# Side-chain replacements in a minibinder against a Desulfoluna thioredoxin family protein

The target was a thioredoxin family protein from Desulfoluna, or possibly one domain of it.

Target sequence: MPETITRLRVGTNAIGIIGLTYHLAEVAKSHGEASDTEITEALFTRLKKRNFIAPGVSERYRHAFFKAYLNFTGRELPGETEETGTGPLSVLILGTGCARCETLESDVRQILSETGITAECDHLRDPGEIAAYGCFAYPGLVINDQLKLAGRVPTQQELKTLLEKAS

Starting binder: SSRRELARDVQDGKNFLRNALEMGDSKEKIEEIVALILNKYAPKGYSEKEVEEARKELEKFIREERRRLRRRRSQ

The predicted pose of the binder on its target:
Amino acid sequence: MPETITRLRVGTNAIGIIGLTYHLAEVAKSHGEASDTEITEALFTRLKKRNFIAPGVSERYRHAFFKAYLNFTGRELPGETEETGTGPLSVLILGTGCARCETLESDVRQILSETGITAECDHLRDPGEIAAYGCFAYPGLVINDQLKLAGRVPTQQELKTLLEKAS
Amino acid sequence: SSRRELARDVQDGKNFLRNALEMGDSKEKIEEIVALILNKYAPKGYSEKEVEEARKELEKFIREERRRLRRRRSQ
Repeated sequence: MPETITRLRVGTNAIGIIGLTYHLAEVAKSHGEASDTEITEALFTRLKKRNFIAPGVSERYRHAFFKAYLNFTGRELPGETEETGTGPLSVLILGTGCARCETLESDVRQILSETGITAECDHLRDPGEIAAYGCFAYPGLVINDQLKLAGRVPTQQELKTLLEKAS
Repeated sequence: SSRRELARDVQDGKNFLRNALEMGDSKEKIEEIVALILNKYAPKGYSEKEVEEARKELEKFIREERRRLRRRRSQ
């Protein structure tokens, strides 16, 4: 029924989506010959009726809905080849620049240097941008657009494992 | 997964909002942050009543914090 709530990964966060499976099935029936863009917009329009989606994150939801559709219909995700590492890692430190945030950033840069992993490392301080990654406690760590942790500084070994697995 | 868990979640939301308010984020950005916080509650199994109570508490906190910040600036 349309009122069933399904957990869906939107960015790095798991969000309850009302009616996801119902609307995936309906769009699969009505848009079987449609372009990916038309499918995505149909899903967004239907799901927006019962799910609050802030304007600033609408594209993130669109991508998540379309990914769910691909899985639902058995199609391969077009972006899976992007995860094979054709470019450098993207690492984001999330926080207001507190001492713990600086410790995390320093640890990341040291490990990248020691392991030789090529990465772009940056520090986001704007609360709206931080919240859009699903992070509500500092410091946060995002690797390749996925929130890996929030509200703590990992051990250097844990951090090395996270960075090596992403490279 | 009880009233204690909700109270922690609401307090975490308040702490995050305090930082955003102190940085001078716009009303629109603050509203967006509240929406993102409440969307994260949905998979935790809180009732509609609990989510609405949390919303009201976050909105009350925002009003109180904005008033506090205005008083500091006028001193």

All structures and outcomes here are computed predictions, untested by experiment.

## N19→Q + E32→K + P43→A

N19→Q + E32→K + P43→A was a keeper, predicted to bind far better than the starting design, and became the incumbent. Q19 preserved the contact with target Y138, and its longer amide added a hydrogen bond to T96. E32 had only grazed target V57, whereas K32 lay against R50 and F52. Position 43 made no lasting contact either way. The pose shifted, separating binder D25 from the similarly charged target D126, and binder A35 and N39 from target F52. No single replacement could be credited.

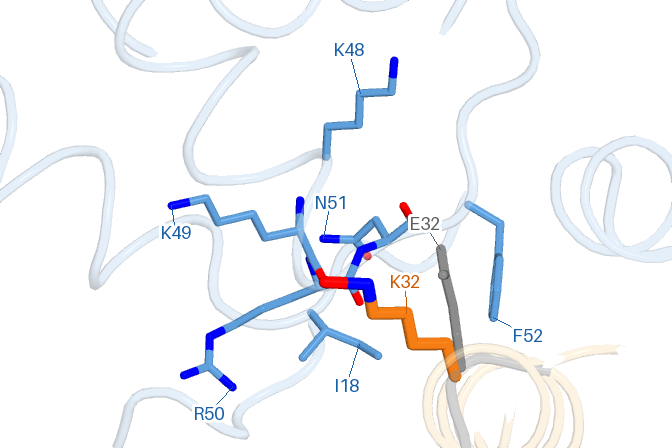
E32→K near target R50 and F52, with the old binder overlaid on the new pose, the old side chain gray, the new orange and target residues blue. The close-ups each come from a single predicted structure, whose polar contacts are dashed; the discussion ignores those that don't recur across predictions.

## K32→H + L36→I + K40→R

K32→H + L36→I + K40→R was a far worse predicted binder than the incumbent and had no reliable pose. In the incumbent, L36 rested on target A131 and F136, while K40 lay against F136 and hydrogen-bonded to the G134 backbone. Isoleucine's earlier branch or arginine's broader tip may have fitted poorly, or histidine may have missed K32's contacts.

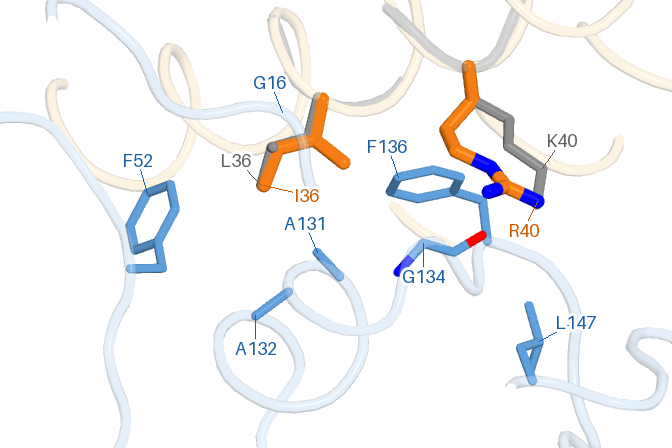
K40→R and L36→I overlaid on the earlier pose, near target A131, G134 and F136.

## F16→M + M23→F

Against the incumbent, the predicted binding of F16→M + M23→F was judged far worse, and its placement was uncertain. In the binder's first helix, F16 covered a largely nonpolar patch of target P127, I130, A131, F136 and Y138, and M23 touched P127. Exchanging a flat ring and a flexible chain conserved hydrophobicity but probably spoiled the fit.

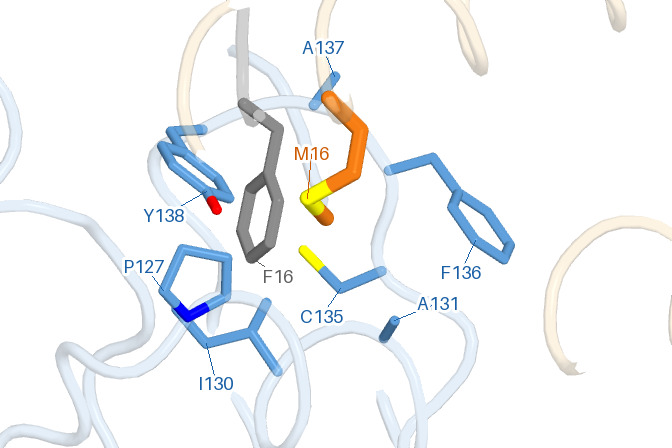
F16→M beside target P127, I130, F136 and Y138.

## D25→A + L36→A + I37→A + F61→T

Predicted binding was enhanced by D25→A + L36→A + I37→A + F61→T, which became the incumbent. Though smaller, A36 still met target A131 and F136, and A37 still met F136, so the second helix may have seated more easily. The loop residue at 25 lost a marginal contact with target P127, and position 61 stayed outside the interface. The pose moved, costing Q19 its hydrogen bond to target T96.

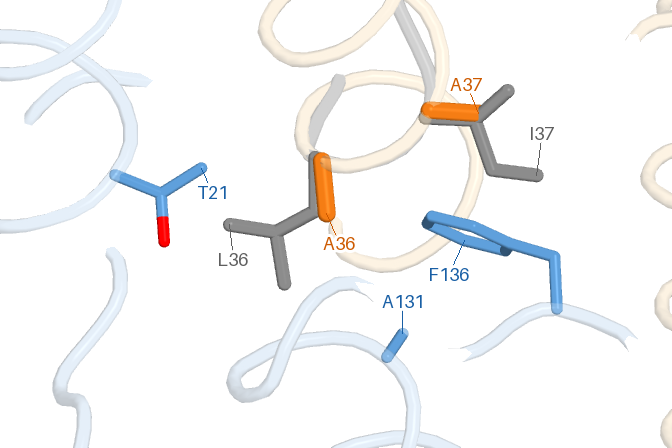
L36→A and I37→A near target A131 and F136, with the old binder overlaid on the new pose.

## F16→L + Q19→L + K32→Q + A36→Y

F16→L + Q19→L + K32→Q + A36→Y was predicted to be highly detrimental. L16 retained target P127, F136 and Y138 but lost I130 and A131, while L19 still touched Y138. Position 32 moved from target T4 to F52, and Y36 kept A131 but traded F136 for F52 and A132. Binder A42 also reached target I5. These additions apparently could not offset poorer coverage of the central patch.

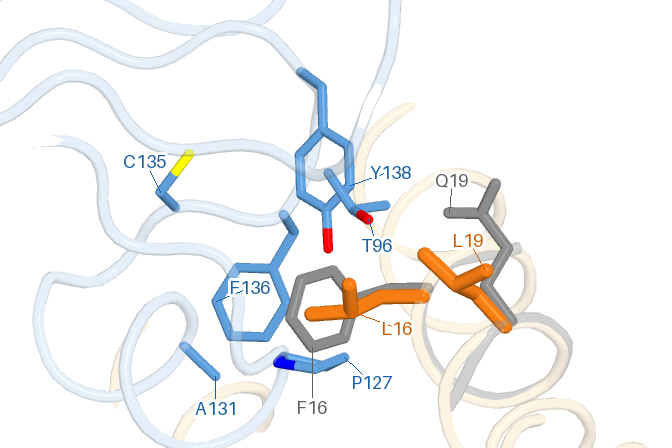
F16→L and Q19→L near target P127, F136 and Y138, with the old binder overlaid on the new pose.

## D12→L + G13→K

Set against the incumbent, D12→L + G13→K was expected to bind far more weakly, and no dependable pose emerged. D12 had rested on target F136 and A137, with G13 just brushing F136. A long, charged lysine may have been hard to accommodate beside that ring, though the leucine could also have been responsible.

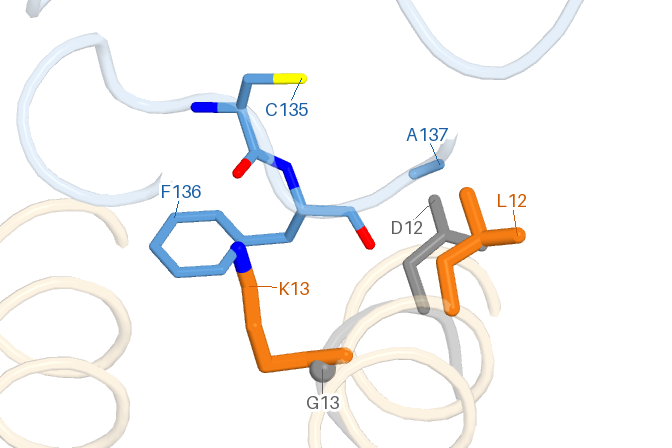
D12→L and G13→K overlaid on the earlier pose, beside target F136 and A137.

## F16→Y + K29→L + K32→Q

F16→Y + K29→L + K32→Q was dropped, with far worse predicted binding and an unresolved pose. Tyrosine brought a hydroxyl to the nonpolar patch under binder F16, and leucine could not reproduce K29's salt bridge with target D126. Either was a plausible cost, as was removing a second positive charge at position 32.

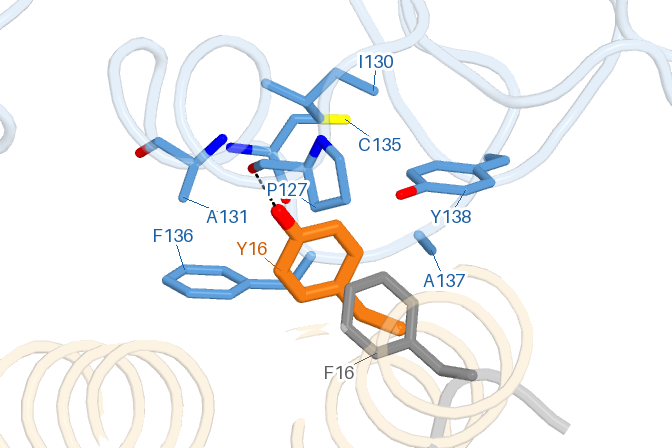
F16→Y beside target P127, I130, F136 and Y138.

## K29→R + I33→F + K40→R

K29→R + I33→F + K40→R made a much poorer predicted binder, without a credible pose. Both positive charges survived, but arginine presents its hydrogen-bond donors differently from lysine, which may have mattered at target D126 and G134. Phenylalanine may also have crowded target P127 and A131, where I33 had fitted.

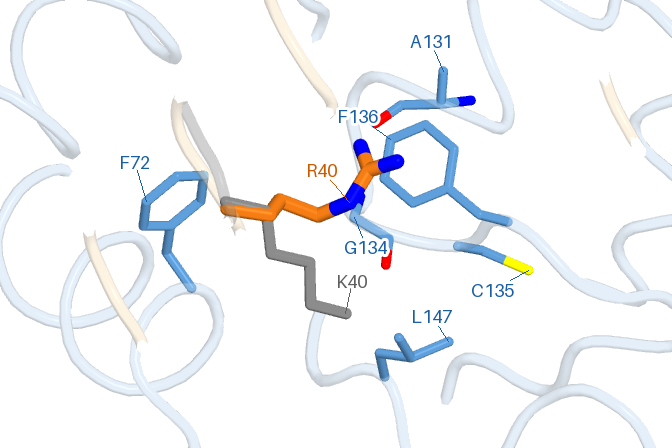
K40→R overlaid on the earlier pose, near target G134 and F136.

## D12→W + F16→M + Q19→F

The computed binding of D12→W + F16→M + Q19→F was judged far inferior, and the candidate could not be placed reliably. It removed the binder's central ring and added rings on either side, where D12 had met target F136 and A137, and Q19 had met Y138. Flanking aromatics seemed to be no substitute.

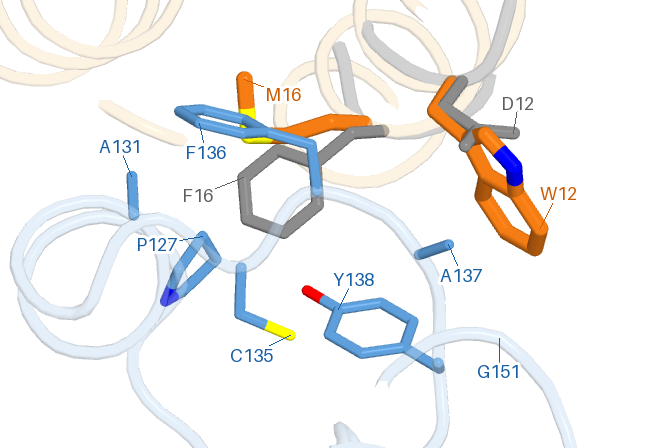
F16→M and D12→W overlaid on the earlier pose, near target F136, A137 and Y138.

## F16→I + A35→L + A43→E

Predicted binding was greatly diminished by F16→I + A35→L + A43→E, leaving the pose in doubt. Isoleucine, though hydrophobic, probably lacked the reach to span the target from P127 to Y138. The other replacements added bulk where A35 had skimmed target M1, and charge where A43 had met target F72.

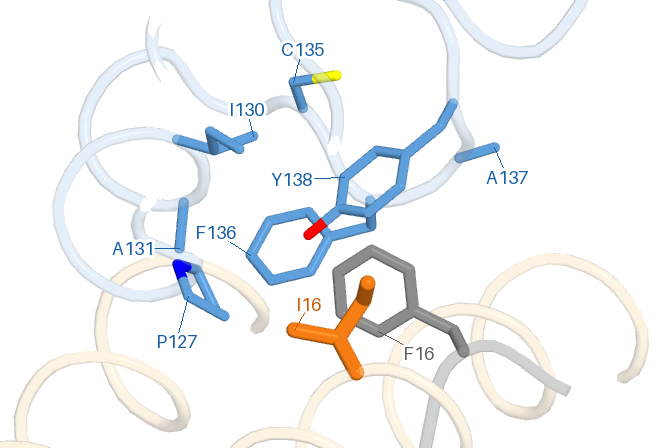
F16→I beside target P127, I130, F136 and Y138.

## D12→E + F16→K

D12→E + F16→K was predicted to be severely damaging, and gave no trustworthy pose. Glutamate merely lengthened the acid beside target F136 and A137. Lysine was the likelier culprit, since burying a charge on a nonpolar patch costs it its favorable contacts with water.

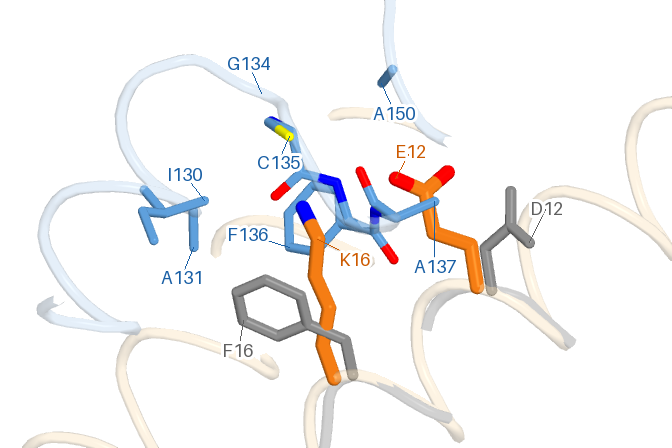
F16→K and D12→E overlaid on the earlier pose, near target I130, F136 and A137.

## Q19→W + N39→T

Compared with the incumbent, Q19→W + N39→T was expected to bind more weakly. W19 extended beyond target Y138 to G95, T96, R125, P127 and I130, while position 39 moved from target A25 to A28 and F72. In the shifted pose, binder A36 and A43 gained target F72 and T73, respectively. However, binder F16 lost Y138, and M23 lost T96 and P127. The large indole may have won its contacts at its neighbors' expense.

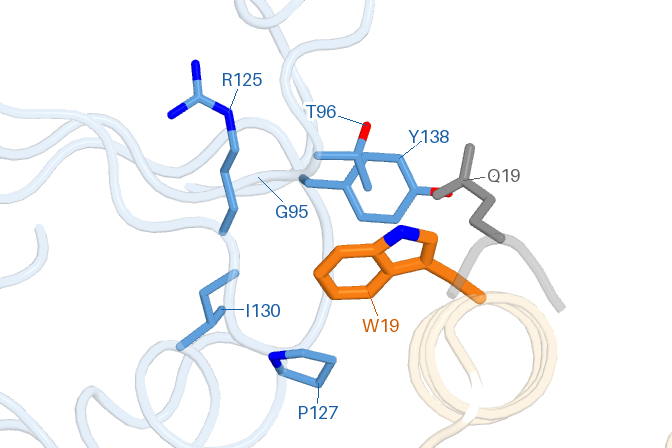
Q19→W among target T96, R125, P127 and Y138.

## D12→P + F16→L + N39→Q + A43→G

D12→P + F16→L + N39→Q + A43→G was discarded, its predicted binding far worse and its pose unsettled. Besides removing the ring at 16, it introduced proline and glycine, both of which tend to destabilize helices, at positions facing target F136 and F72, respectively. Glutamine's effect near target A25 could not be separated from these.

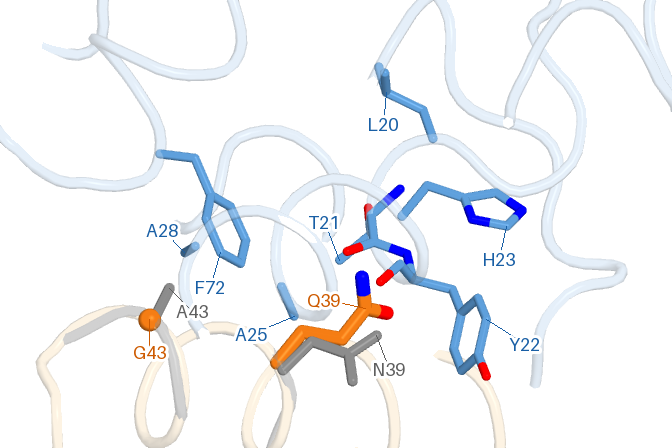
N39→Q and A43→G overlaid on the earlier pose, near target A25, A28 and F72.

## F16→M + I33→Y + N39→M + A43→Y

F16→M + I33→Y + N39→M + A43→Y was a far weaker predicted binder, with no convincing placement. Binder F16 and I33 had shared target P127 and A131, and shrinking one while enlarging the other probably disturbed that joint fit. The larger residues at 39 and 43, near target A25 and F72, brought no rescue.

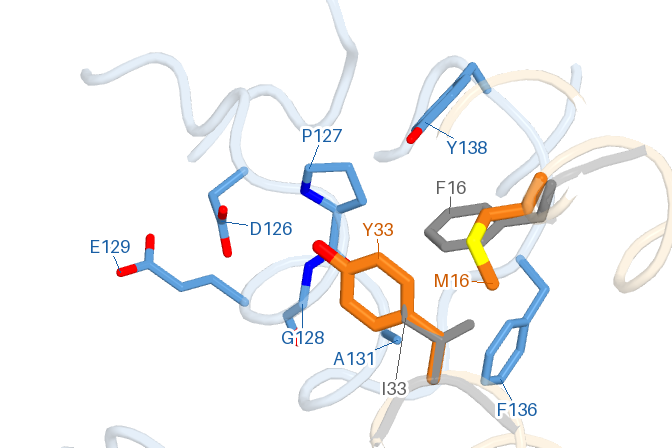
F16→M and I33→Y overlaid on the earlier pose, around target P127, A131 and F136.

## Q19→M + A36→F + A37→L

Modelled binding for Q19→M + A36→F + A37→L was judged much worse, and the pose was unreliable. Bulk returned where the two alanines had lain against target A131 and F136, perhaps holding the helix away. Methionine's contribution beside target Y138 remained unknown.

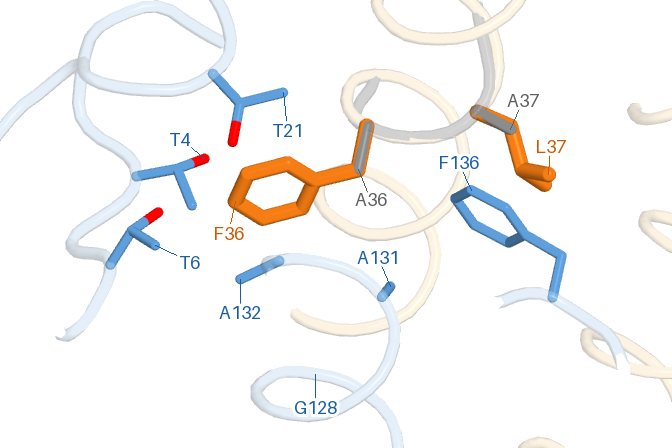
A36→F and A37→L overlaid on the earlier pose, near target A131 and F136.

## G13→A + S74→H

Predicted binding was improved by G13→A + S74→H, and this candidate became the incumbent. A13, like the glycine, only brushed target F136, position 74 made no persistent contact, and Q19 loosened from target Y138. The contacts did not explain the gain, although alanine may have steadied the first helix.

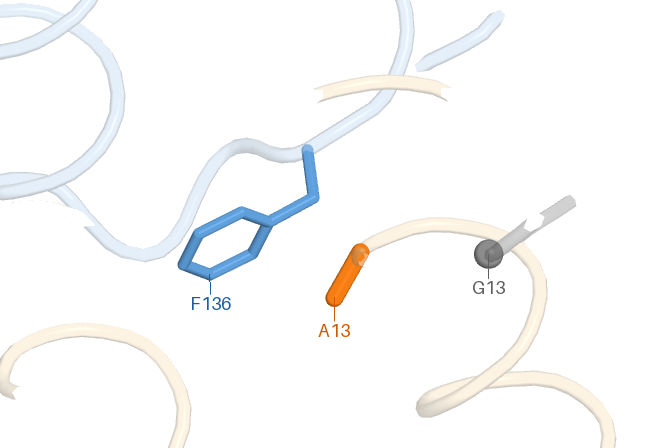
G13→A beside target F136.

## F16→K + Q19→Y + A20→S + A43→V

F16→K + Q19→Y + A20→S + A43→V was predicted to be strongly detrimental, with no secure pose. Q19 and A20 had only skimmed target Y138 and P127, respectively, and A43 had no stable contact. Placing a charge on the patch that F16 had covered was again the most plausible cause.

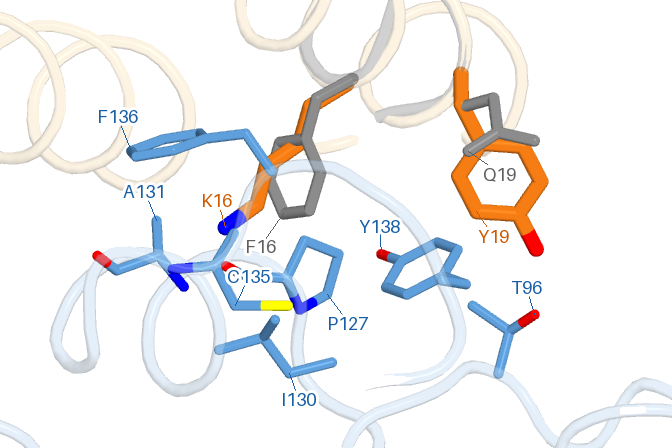
F16→K and Q19→Y overlaid on the earlier pose, near target P127, F136 and Y138.

## A35→M + R55→K

A35→M + R55→K and the incumbent were expected to bind about equally, so the incumbent stood. M35 reached just far enough to graze target R50 and F52, where alanine had made no lasting contact. Position 55, in the third helix, stayed clear of the interface.

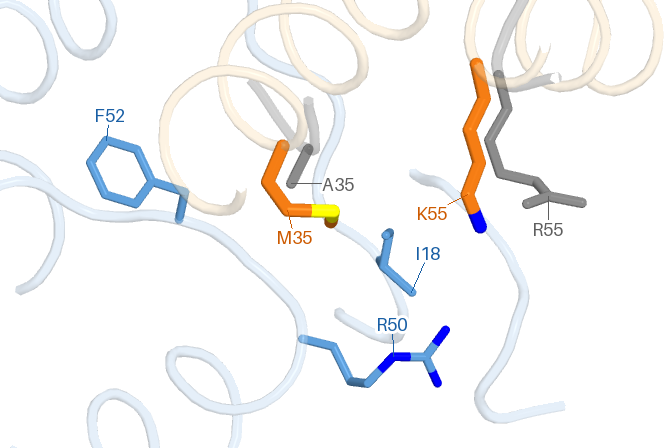
A35→M and R55→K, with target I18, R50 and F52.

## The resulting design and what the target favored

The best design carried G13→A + N19→Q + D25→A + E32→K + L36→A + I37→A + P43→A + F61→T + S74→H. It was predicted to bind far better than the start, through a confidently modelled interface.

Final binder: SSRRELARDVQDAKNFLRQALEMGASKEKIEKIVAAALNKYAAKGYSEKEVEEARKELEKTIREERRRLRRRRHQ

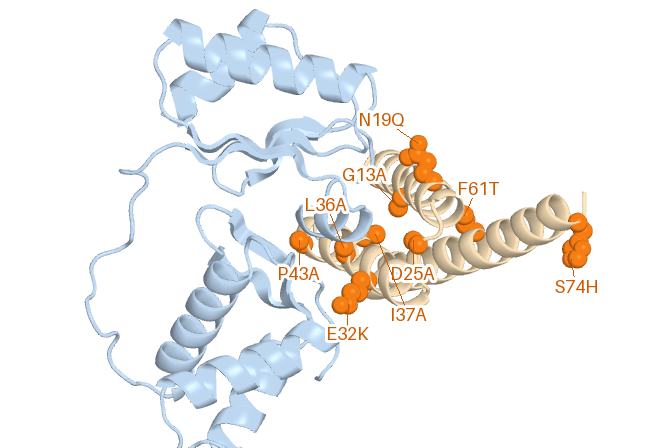
The final complex, with the target pale blue, the binder pale orange and side chains differing from the start as orange spheres.

The predictions favored phenylalanine at binder position 16, covering target P127, I130, A131, F136 and Y138. Every candidate that replaced it fared far worse, although each carried other changes too. Around it, binder M23 met target T96 and P127, I33 met P127 and A131, and D12 met F136. Two lysines supplied the polar anchors, K29 pairing with target D126 and K40 hydrogen-bonding to the G134 backbone while lying against F136. Alanine suited binder positions 13, 36 and 37, close to target A131 or F136.

The predictions argued against charge or altered shape at 16, aromatic bulk at 19, 33 or 36, and arginine in place of the anchoring lysines, though none of these was tested alone. They favored a close fit on the central nonpolar patch over extra contacts at its edges.